The target is coenzyme PQQ synthesis protein D from Actinomycetes. The binding site lies mainly along its beta strands, with neighboring loops and an arginine from a helix, and mixes hydrophobic side chains with charged ones.

Target sequence: MKLRADDLTWREIDSELVVLDLRSSTYLTTNASATFLMKQLAVEKSAAELTDALMNQFAISQTDAERDVRAFVDDLDRRGLLVHS

The binder is a nanobody of 122 residues, with this starting sequence: QLQLVESGGGLVQPGGSLRLSCEASGFTFSINAMGWYRQAPGKQRELVAFITNRGSTAYADSVKGRFTISRDNAKNTVYLQMNSLRPEDTAIYYCATHIRKSPGSRLGKLYWGKGTPVTVSS

This is the structural model for those sequences.
Amino acid sequence: MKLRADDLTWREIDSELVVLDLRSSTYLTTNASATFLMKQLAVEKSAAELTDALMNQFAISQTDAERDVRAFVDDLDRRGLLVHS
Amino acid sequence: QLQLVESGGGLVQPGGSLRLSCEASGFTFSINAMGWYRQAPGKQRELVAFITNRGSTAYADSVKGRFTISRDNAKNTVYLQMNSLRPEDTAIYYCATHIRKSPGSRLGKLYWGKGTPVTVSS
Repeated sequence: MKLRADDLTWREIDSELVVLDLRSSTYLTTNASATFLMKQLAVEKSAAELTDALMNQFAISQTDAERDVRAFVDDLDRRGLLVHS
Repeated sequence: QLQLVESGGGLVQPGGSLRLSCEASGFTFSINAMGWYRQAPGKQRELVAFITNRGSTAYADSVKGRFTISRDNAKNTVYLQMNSLRPEDTAIYYCATHIRKSPGSRLGKLYWGKGTPVTVSS
């Protein structure tokens, strides 16, 4: 999975990510963990790769990281921000 | 009603300068982030510059060091100073406001002005 390339852009400002969905004229801001995961998705990643990256960055358990990645992916999928291969 | 009126566009030679203005009304300007976007023929609309309500800024890599976004909350106006203009800067430039769905929400909408055309040509 990776971020949609078309009509989507993002910029980091004040340690948050401003994600601009130009297709729907909406935006969202992300907290520190979501910002980190968004940056990982600039290239193709698996859920397992995202989980490992989150565990290493934030020193959290595998169970917590798996839950957080699942919620994050589900939210981005619902918003149409991901491309699955 | 929410309105964004851009001005200051035009025809300029490469290496020249322009200053865009966007006058806002119909919303609380001082608490919302503002942005300048551009769209060249046959290309997607892209973010050029972004300024928070607190004055923090971000720029597209292609304009860093040449363009400066600023705001004047007393005049409800956001500016884009464009220096060292290049032919690839040719586009319609749009002002946009970033209005949160509710106070404290991480979600919001972009509202667009009508745009002001900029042509950089020798």

All structures here are modeled, and the effects on binding are estimates that no experiment has tested. Numbering runs sequentially along each chain and follows no antibody scheme. Each mutant is made from the nanobody that is the best design so far and is compared with it.

Is Leu110 to Trp a gain-of-affinity mutation?

Result: No, it sharply reduces predicted affinity. This CDR3 leucine rests against the target's Leu20, Ser25 and Tyr27 and forms a backbone hydrogen bond with Ser25. With tryptophan, the nanobody has no reliable placement on the target, perhaps because the double ring is too bulky for the space.

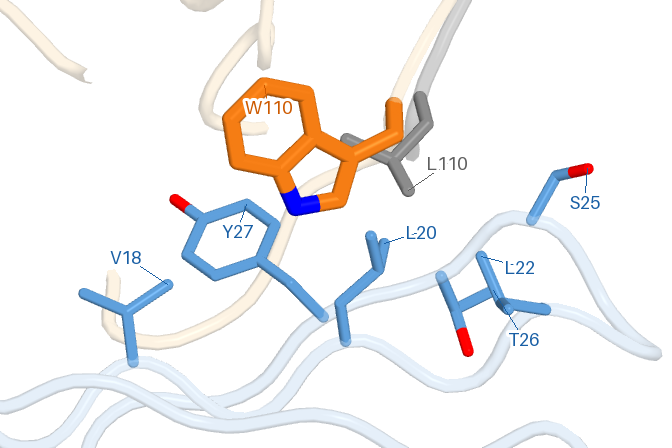
Leu110 to Trp, with the old side chain in gray, the new one in orange and target residues, including Leu20, Ser25 and Tyr27, in blue. Only one of the repeated predictions is pictured each time, with dashes for its possible hydrogen bonds; the text goes by what most predictions agree on, which may be fewer bonds.

Is binding impaired by Ala58 to Val?

Result: Not at all; predicted binding is enhanced, and Val58 is carried forward. Alanine at this CDR2 position only grazes the target's Ile13, whereas valine packs against both Ile13 and Arg11. Its extra methyl groups probably fill a gap beside the isoleucine and the arginine's hydrocarbon stem.

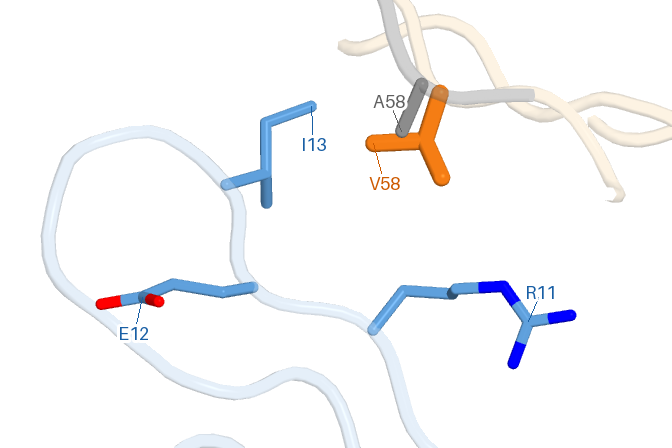
Ala58 to Val beside target residues Arg11, Glu12 and Ile13.

Does Gly108 to Arg leave the nanobody's affinity intact?

Result: No, computed affinity drops steeply. Gly108, in CDR3, pairs its backbone with that of the target's Tyr27. The arginine mutant yields no convincing complex, which suggests that a long side chain cannot fit where the backbones meet.

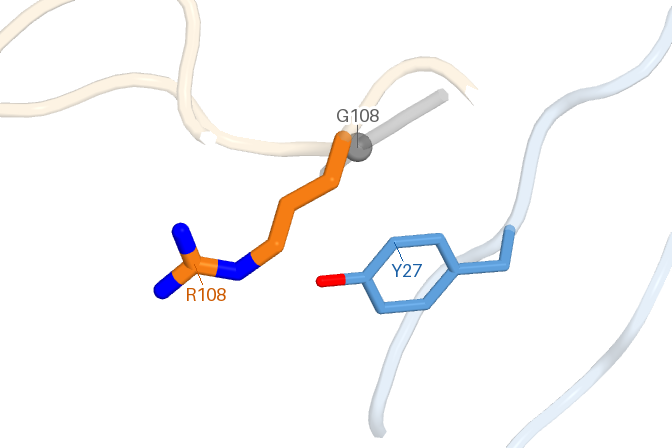
Gly108 to Arg, laid onto the earlier design's pose, beside the target's Tyr27.

Does Leu107 to Glu bring a gain in affinity?

Result: Yes, predicted affinity improves, and Glu107 joins Val58 in the best design so far. The CDR3 leucine lies against the target's Leu28 and Arg79. Glutamate gives up the Leu28 contact but forms a salt bridge with Arg79, so pairing with that positive charge appears to be worth more than the hydrophobic packing.

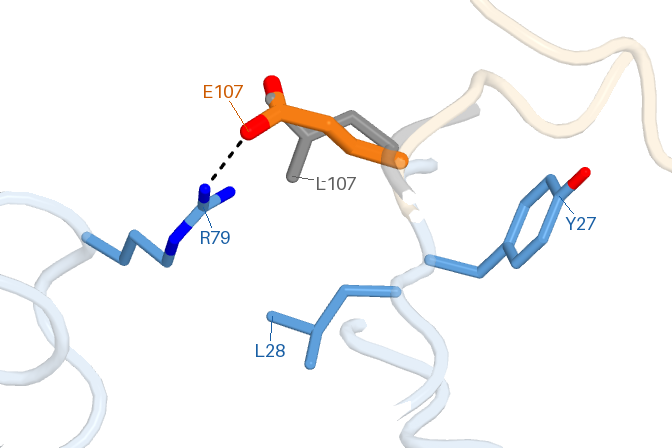
Leu107 to Glu with target residues Tyr27, Leu28 and Arg79.

Is binding impaired by Val58 to Tyr?

Result: Yes, modeled binding is impaired, so valine stays. Tyrosine still packs against the target's Arg11 and Ile13 and even adds a hydrogen bond to Arg11. Elsewhere, however, the nanobody's Gln44 loses a hydrogen bond to target Asp6, and its Phe50 and Ser56 lose their packing against target Val18 and Ile13, respectively. The large ring may push this face of the nanobody out of position.

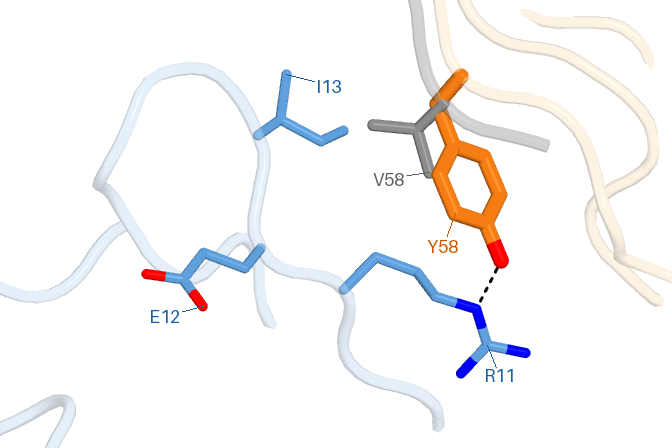
Val58 to Tyr near target residues Arg11, Glu12 and Ile13.

Does Leu110 to Lys leave affinity intact?

Result: No, expected affinity falls a long way. In the best design so far, Leu110 touches the target's Ser25 and bonds to its backbone. With lysine, no dependable binding arrangement emerges, plausibly because a charge is costly to bury near the target's Leu20 and Tyr27.

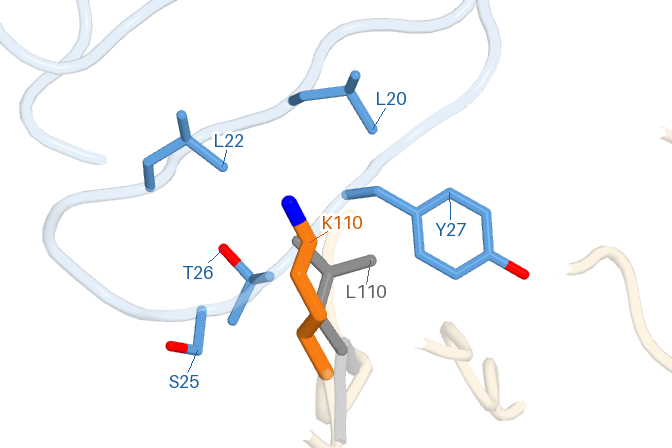
Leu110 to Lys, laid onto the earlier design's pose, with target residues Leu20, Ser25 and Tyr27.

Is Phe50 to Gly a gain-of-affinity mutation?

Result: No, it greatly reduces computed affinity. The phenylalanine ring in CDR2 covers the target's Val18, and without it the nanobody's position becomes uncertain. Glycine probably leaves a hole in the hydrophobic interface and may also loosen the local backbone.

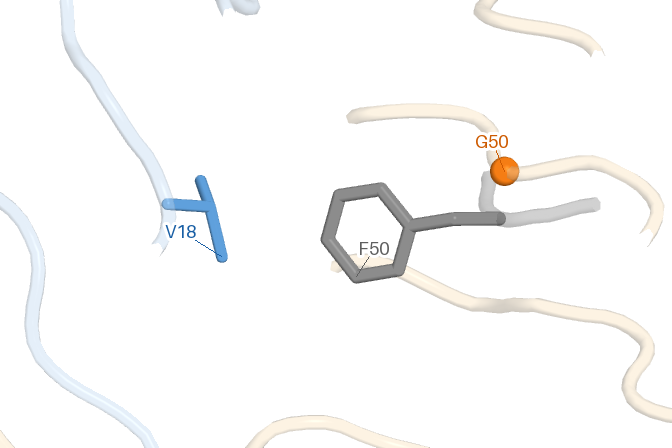
Phe50 to Gly next to the target's Val18.

Is binding impaired by Leu110 to Gly?

Result: Yes, it is predicted to be severely impaired. Glycine could in principle keep leucine's backbone hydrogen bond to the target's Ser25, yet the mutant finds no well-defined fit. The side chain therefore seems necessary, whether for packing or for steadying the backbone.

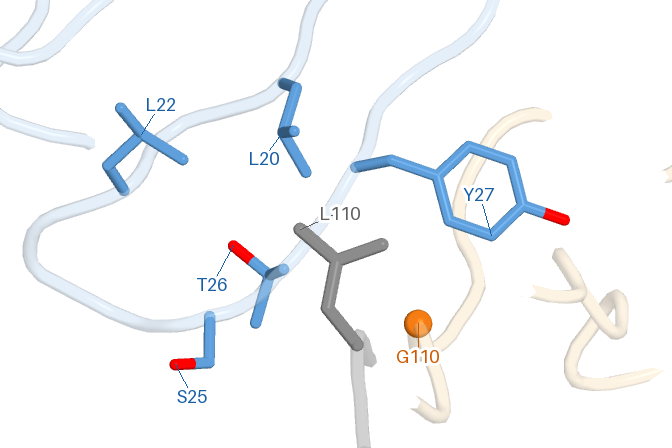
Leu110 to Gly among target residues Leu20, Ser25 and Tyr27.

Does Arg100 to Ile leave affinity intact?

Result: No, modeled affinity drops. This CDR3 arginine only brushes the target's Tyr27 and Thr29, and isoleucine keeps just a glancing contact with Tyr27. Such faint contacts do not explain the loss.

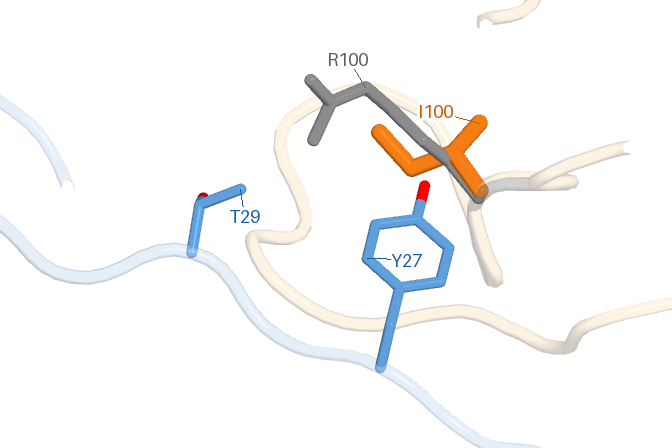
Arg100 to Ile beside target residues Tyr27 and Thr29.

Does Arg100 to Gly bring a gain in affinity?

Result: No, it lowers predicted affinity. Glycine stays marginally in touch with the target's Tyr27, and the backbones of the nanobody's Ser105 and Glu107 gain hydrogen bonds to that tyrosine. Meanwhile, the nanobody's Arg106 stops packing against target Thr29. The loop seems to rearrange without any net benefit.

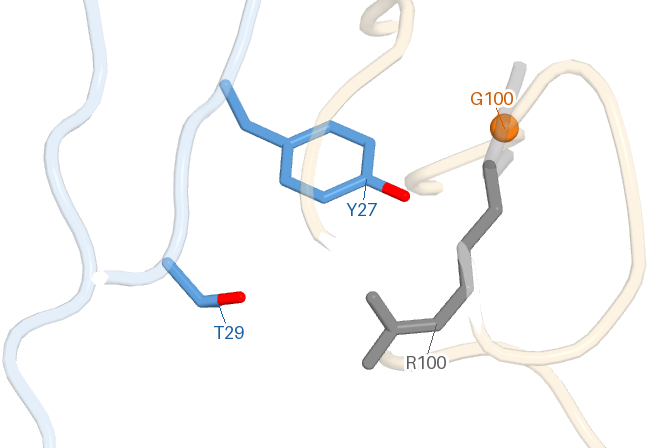
Arg100 to Gly with target residues Tyr27 and Thr29.

Is binding impaired by Leu110 to Ile?

Result: Not at all; computed binding is enhanced, and Ile110 is kept alongside Val58 and Glu107. Isoleucine preserves the backbone bond and packing with the target's Ser25 while also reaching Thr26 and Tyr27. It matches leucine in size and hydrophobicity but branches closer to the backbone, a shape that favors extended chains and may sit better along this strand.

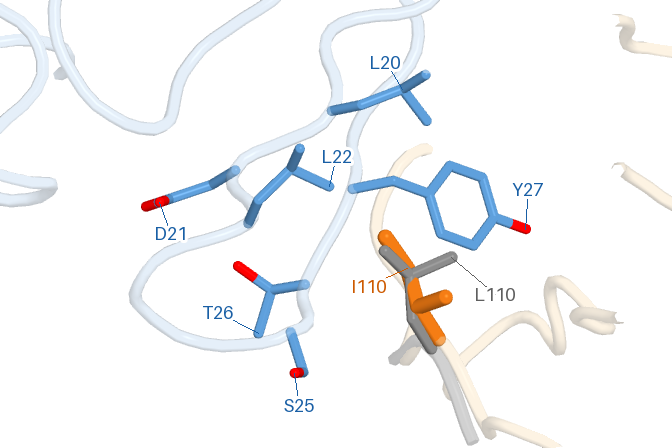
Leu110 to Ile alongside target residues Ser25, Thr26 and Tyr27.

Does Arg106 to Asn leave affinity intact?

Result: Yes, predicted affinity is about the same, and the design retains arginine. In CDR3, Arg106 forms a salt bridge with the target's Glu16 and leans on Thr29 and Asn31. Asparagine loses these contacts but keeps the backbone pairing with Thr29 and adds further hydrogen bonds to it, while the nanobody's Glu107 picks up contact with target Leu28. The gains and losses apparently cancel.

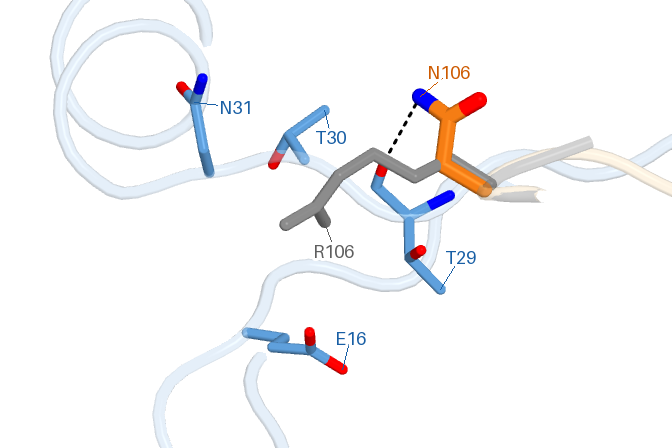
Arg106 to Asn near target residues Glu16, Thr29 and Asn31.

Is His98 to Val a gain-of-affinity mutation?

Result: No, it cuts modeled affinity sharply. Either residue at this CDR3 position contacts the target's Tyr27. With valine, though, the nanobody's Arg100 and Ile110 lose their hold on that tyrosine, and its Gln44 loses the bond to target Asp6. New packing against target Thr9 and Leu20 does not compensate, suggesting that histidine helps organize the loop around Tyr27.

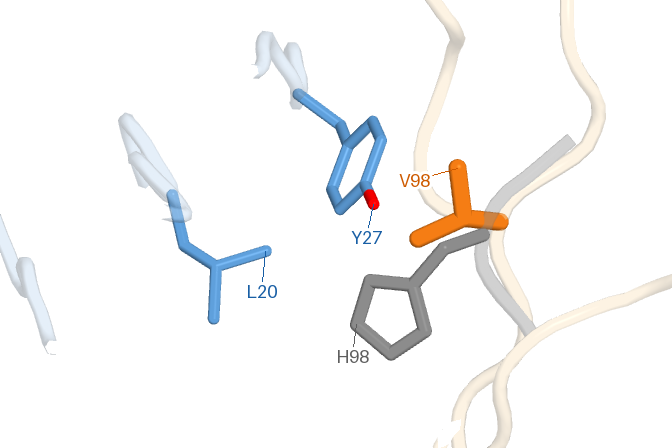
His98 to Val with target residues Leu20 and Tyr27.

Is binding impaired by Ser56 to His?

Result: Yes, binding is expected to weaken. Both serine and histidine at this CDR2 position form a hydrogen bond with the target's Asp14, so the contacts leave the difference unexplained.

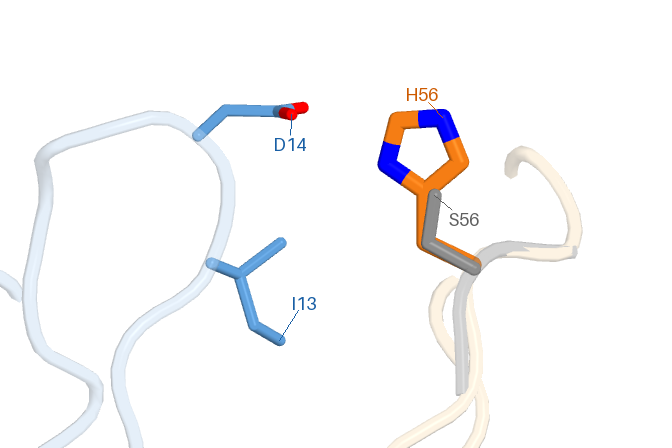
Ser56 to His beside target residues Ile13 and Asp14.

Does Arg100 to Ser leave affinity intact?

Result: No, computed affinity drops. In the best design so far, the backbone of Arg100 bonds to the target's Tyr27, and serine preserves that link. The nanobody's Arg106 gains a hydrogen bond to target Thr29, while its Gln44 loses one to target Asp6. Since isoleucine, glycine and serine all fall short, arginine may help indirectly, through loop shape or charge.

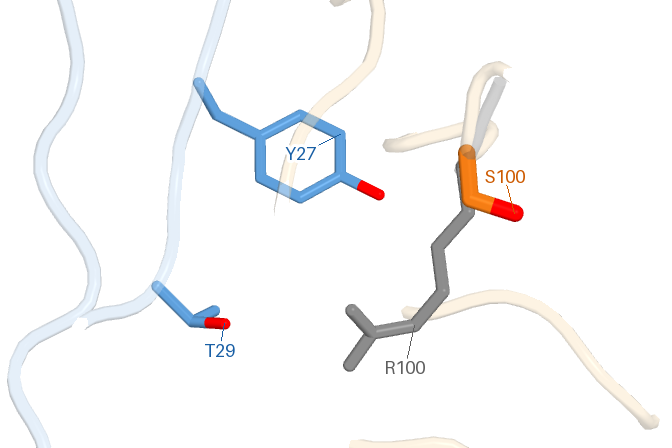
Arg100 to Ser near target residues Tyr27 and Thr29.

Does Thr57 to Val bring a gain in affinity?

Result: No, predicted affinity is essentially unchanged, and threonine stays. This CDR2 residue makes no lasting contact with the target, and the similarly shaped valine merely skims the target's Ile13, probably too lightly to matter.

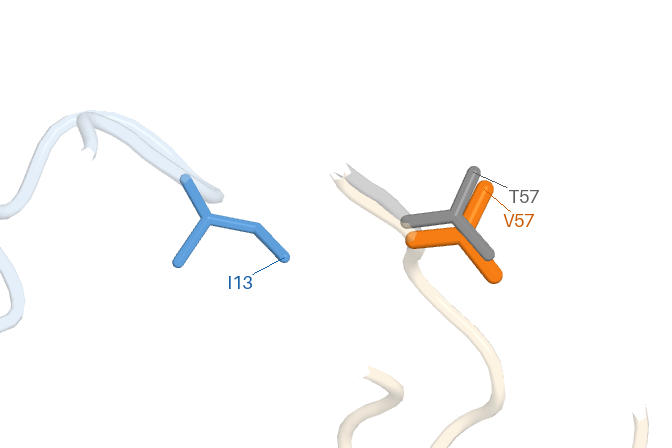
Thr57 to Val next to the target's Ile13.

Is binding impaired by Lys109 to Asp?

Result: No, modeled binding is preserved, though the mutation is not carried forward. Both residues at this CDR3 position make only faint contact with the target's Ser25, Thr26 and Tyr27. Tolerance of a reversed charge suggests that the side chain points mostly toward solvent.

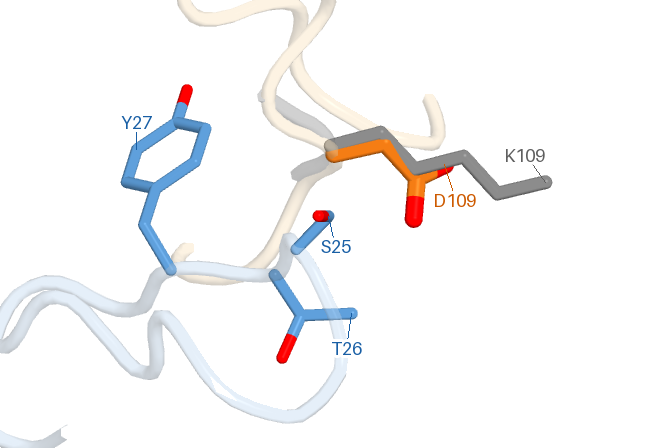
Lys109 to Asp alongside target residues Ser25, Thr26 and Tyr27.

Does Gly108 to Ser leave affinity intact?

Result: No, predicted affinity drops steeply. Serine keeps the backbone bond with the target's Tyr27 and adds packing against it, and new contacts appear elsewhere. However, the nanobody's Arg100 and Gln44 lose their hydrogen bonds to target Tyr27 and Asp6, respectively. Taken with the arginine mutant, this suggests that the position needs glycine's small size or backbone freedom.

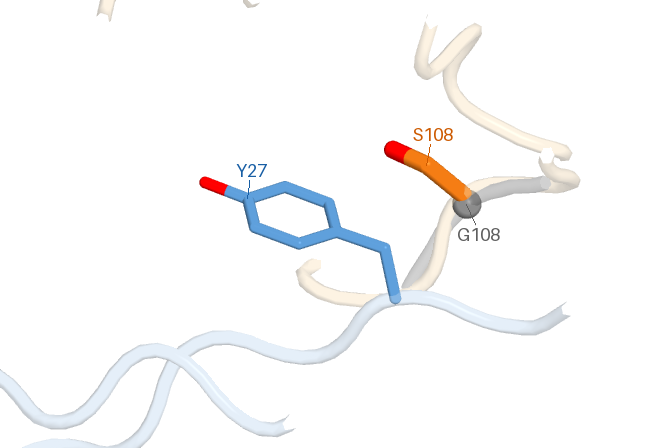
Gly108 to Ser beside the target's Tyr27.

The best design overall combines Ala58 to Val, Leu107 to Glu and Leu110 to Ile. It is predicted to bind far better than the starting nanobody, and its interface is modeled with confidence.

Final sequence: QLQLVESGGGLVQPGGSLRLSCEASGFTFSINAMGWYRQAPGKQRELVAFITNRGSTVYADSVKGRFTISRDNAKNTVYLQMNSLRPEDTAIYYCATHIRKSPGSREGKIYWGKGTPVTVSS

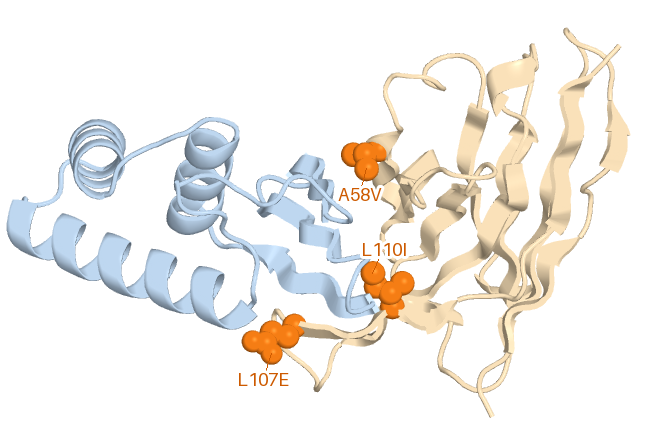
The whole final complex, with the target in pale blue, the nanobody in pale orange and the side chains that differ from the start as orange spheres.

Against this target, the predictions favor a CDR3 whose backbone pairs with the target strand at Ser25, Tyr27 and Thr29. In that loop they prefer glycine at 108, isoleucine at 110, histidine at 98 and arginine at 100, with glutamate at 107 to meet the target's Arg79. In CDR2 they favor phenylalanine at 50 over the target's Ile13 and Val18, a compact hydrophobic valine at 58, and a small hydrogen-bonding serine at 56. The nanobody's framework residues Tyr37, Leu47 and Trp112 cover the target's Leu20 and Leu22, and its Gln44 bonds to target Asp6 and Asp7, although no mutant tests these positions.

Nanobody positions 57, 106 and 109 each tolerate the one replacement tried. The predictions argue against adding a side chain at 108, placing a bulky residue, a charge or glycine at 110, removing the ring at 50, introducing rings at 56 or 58, and replacing His98 or Arg100, even when a mutation adds contacts of its own.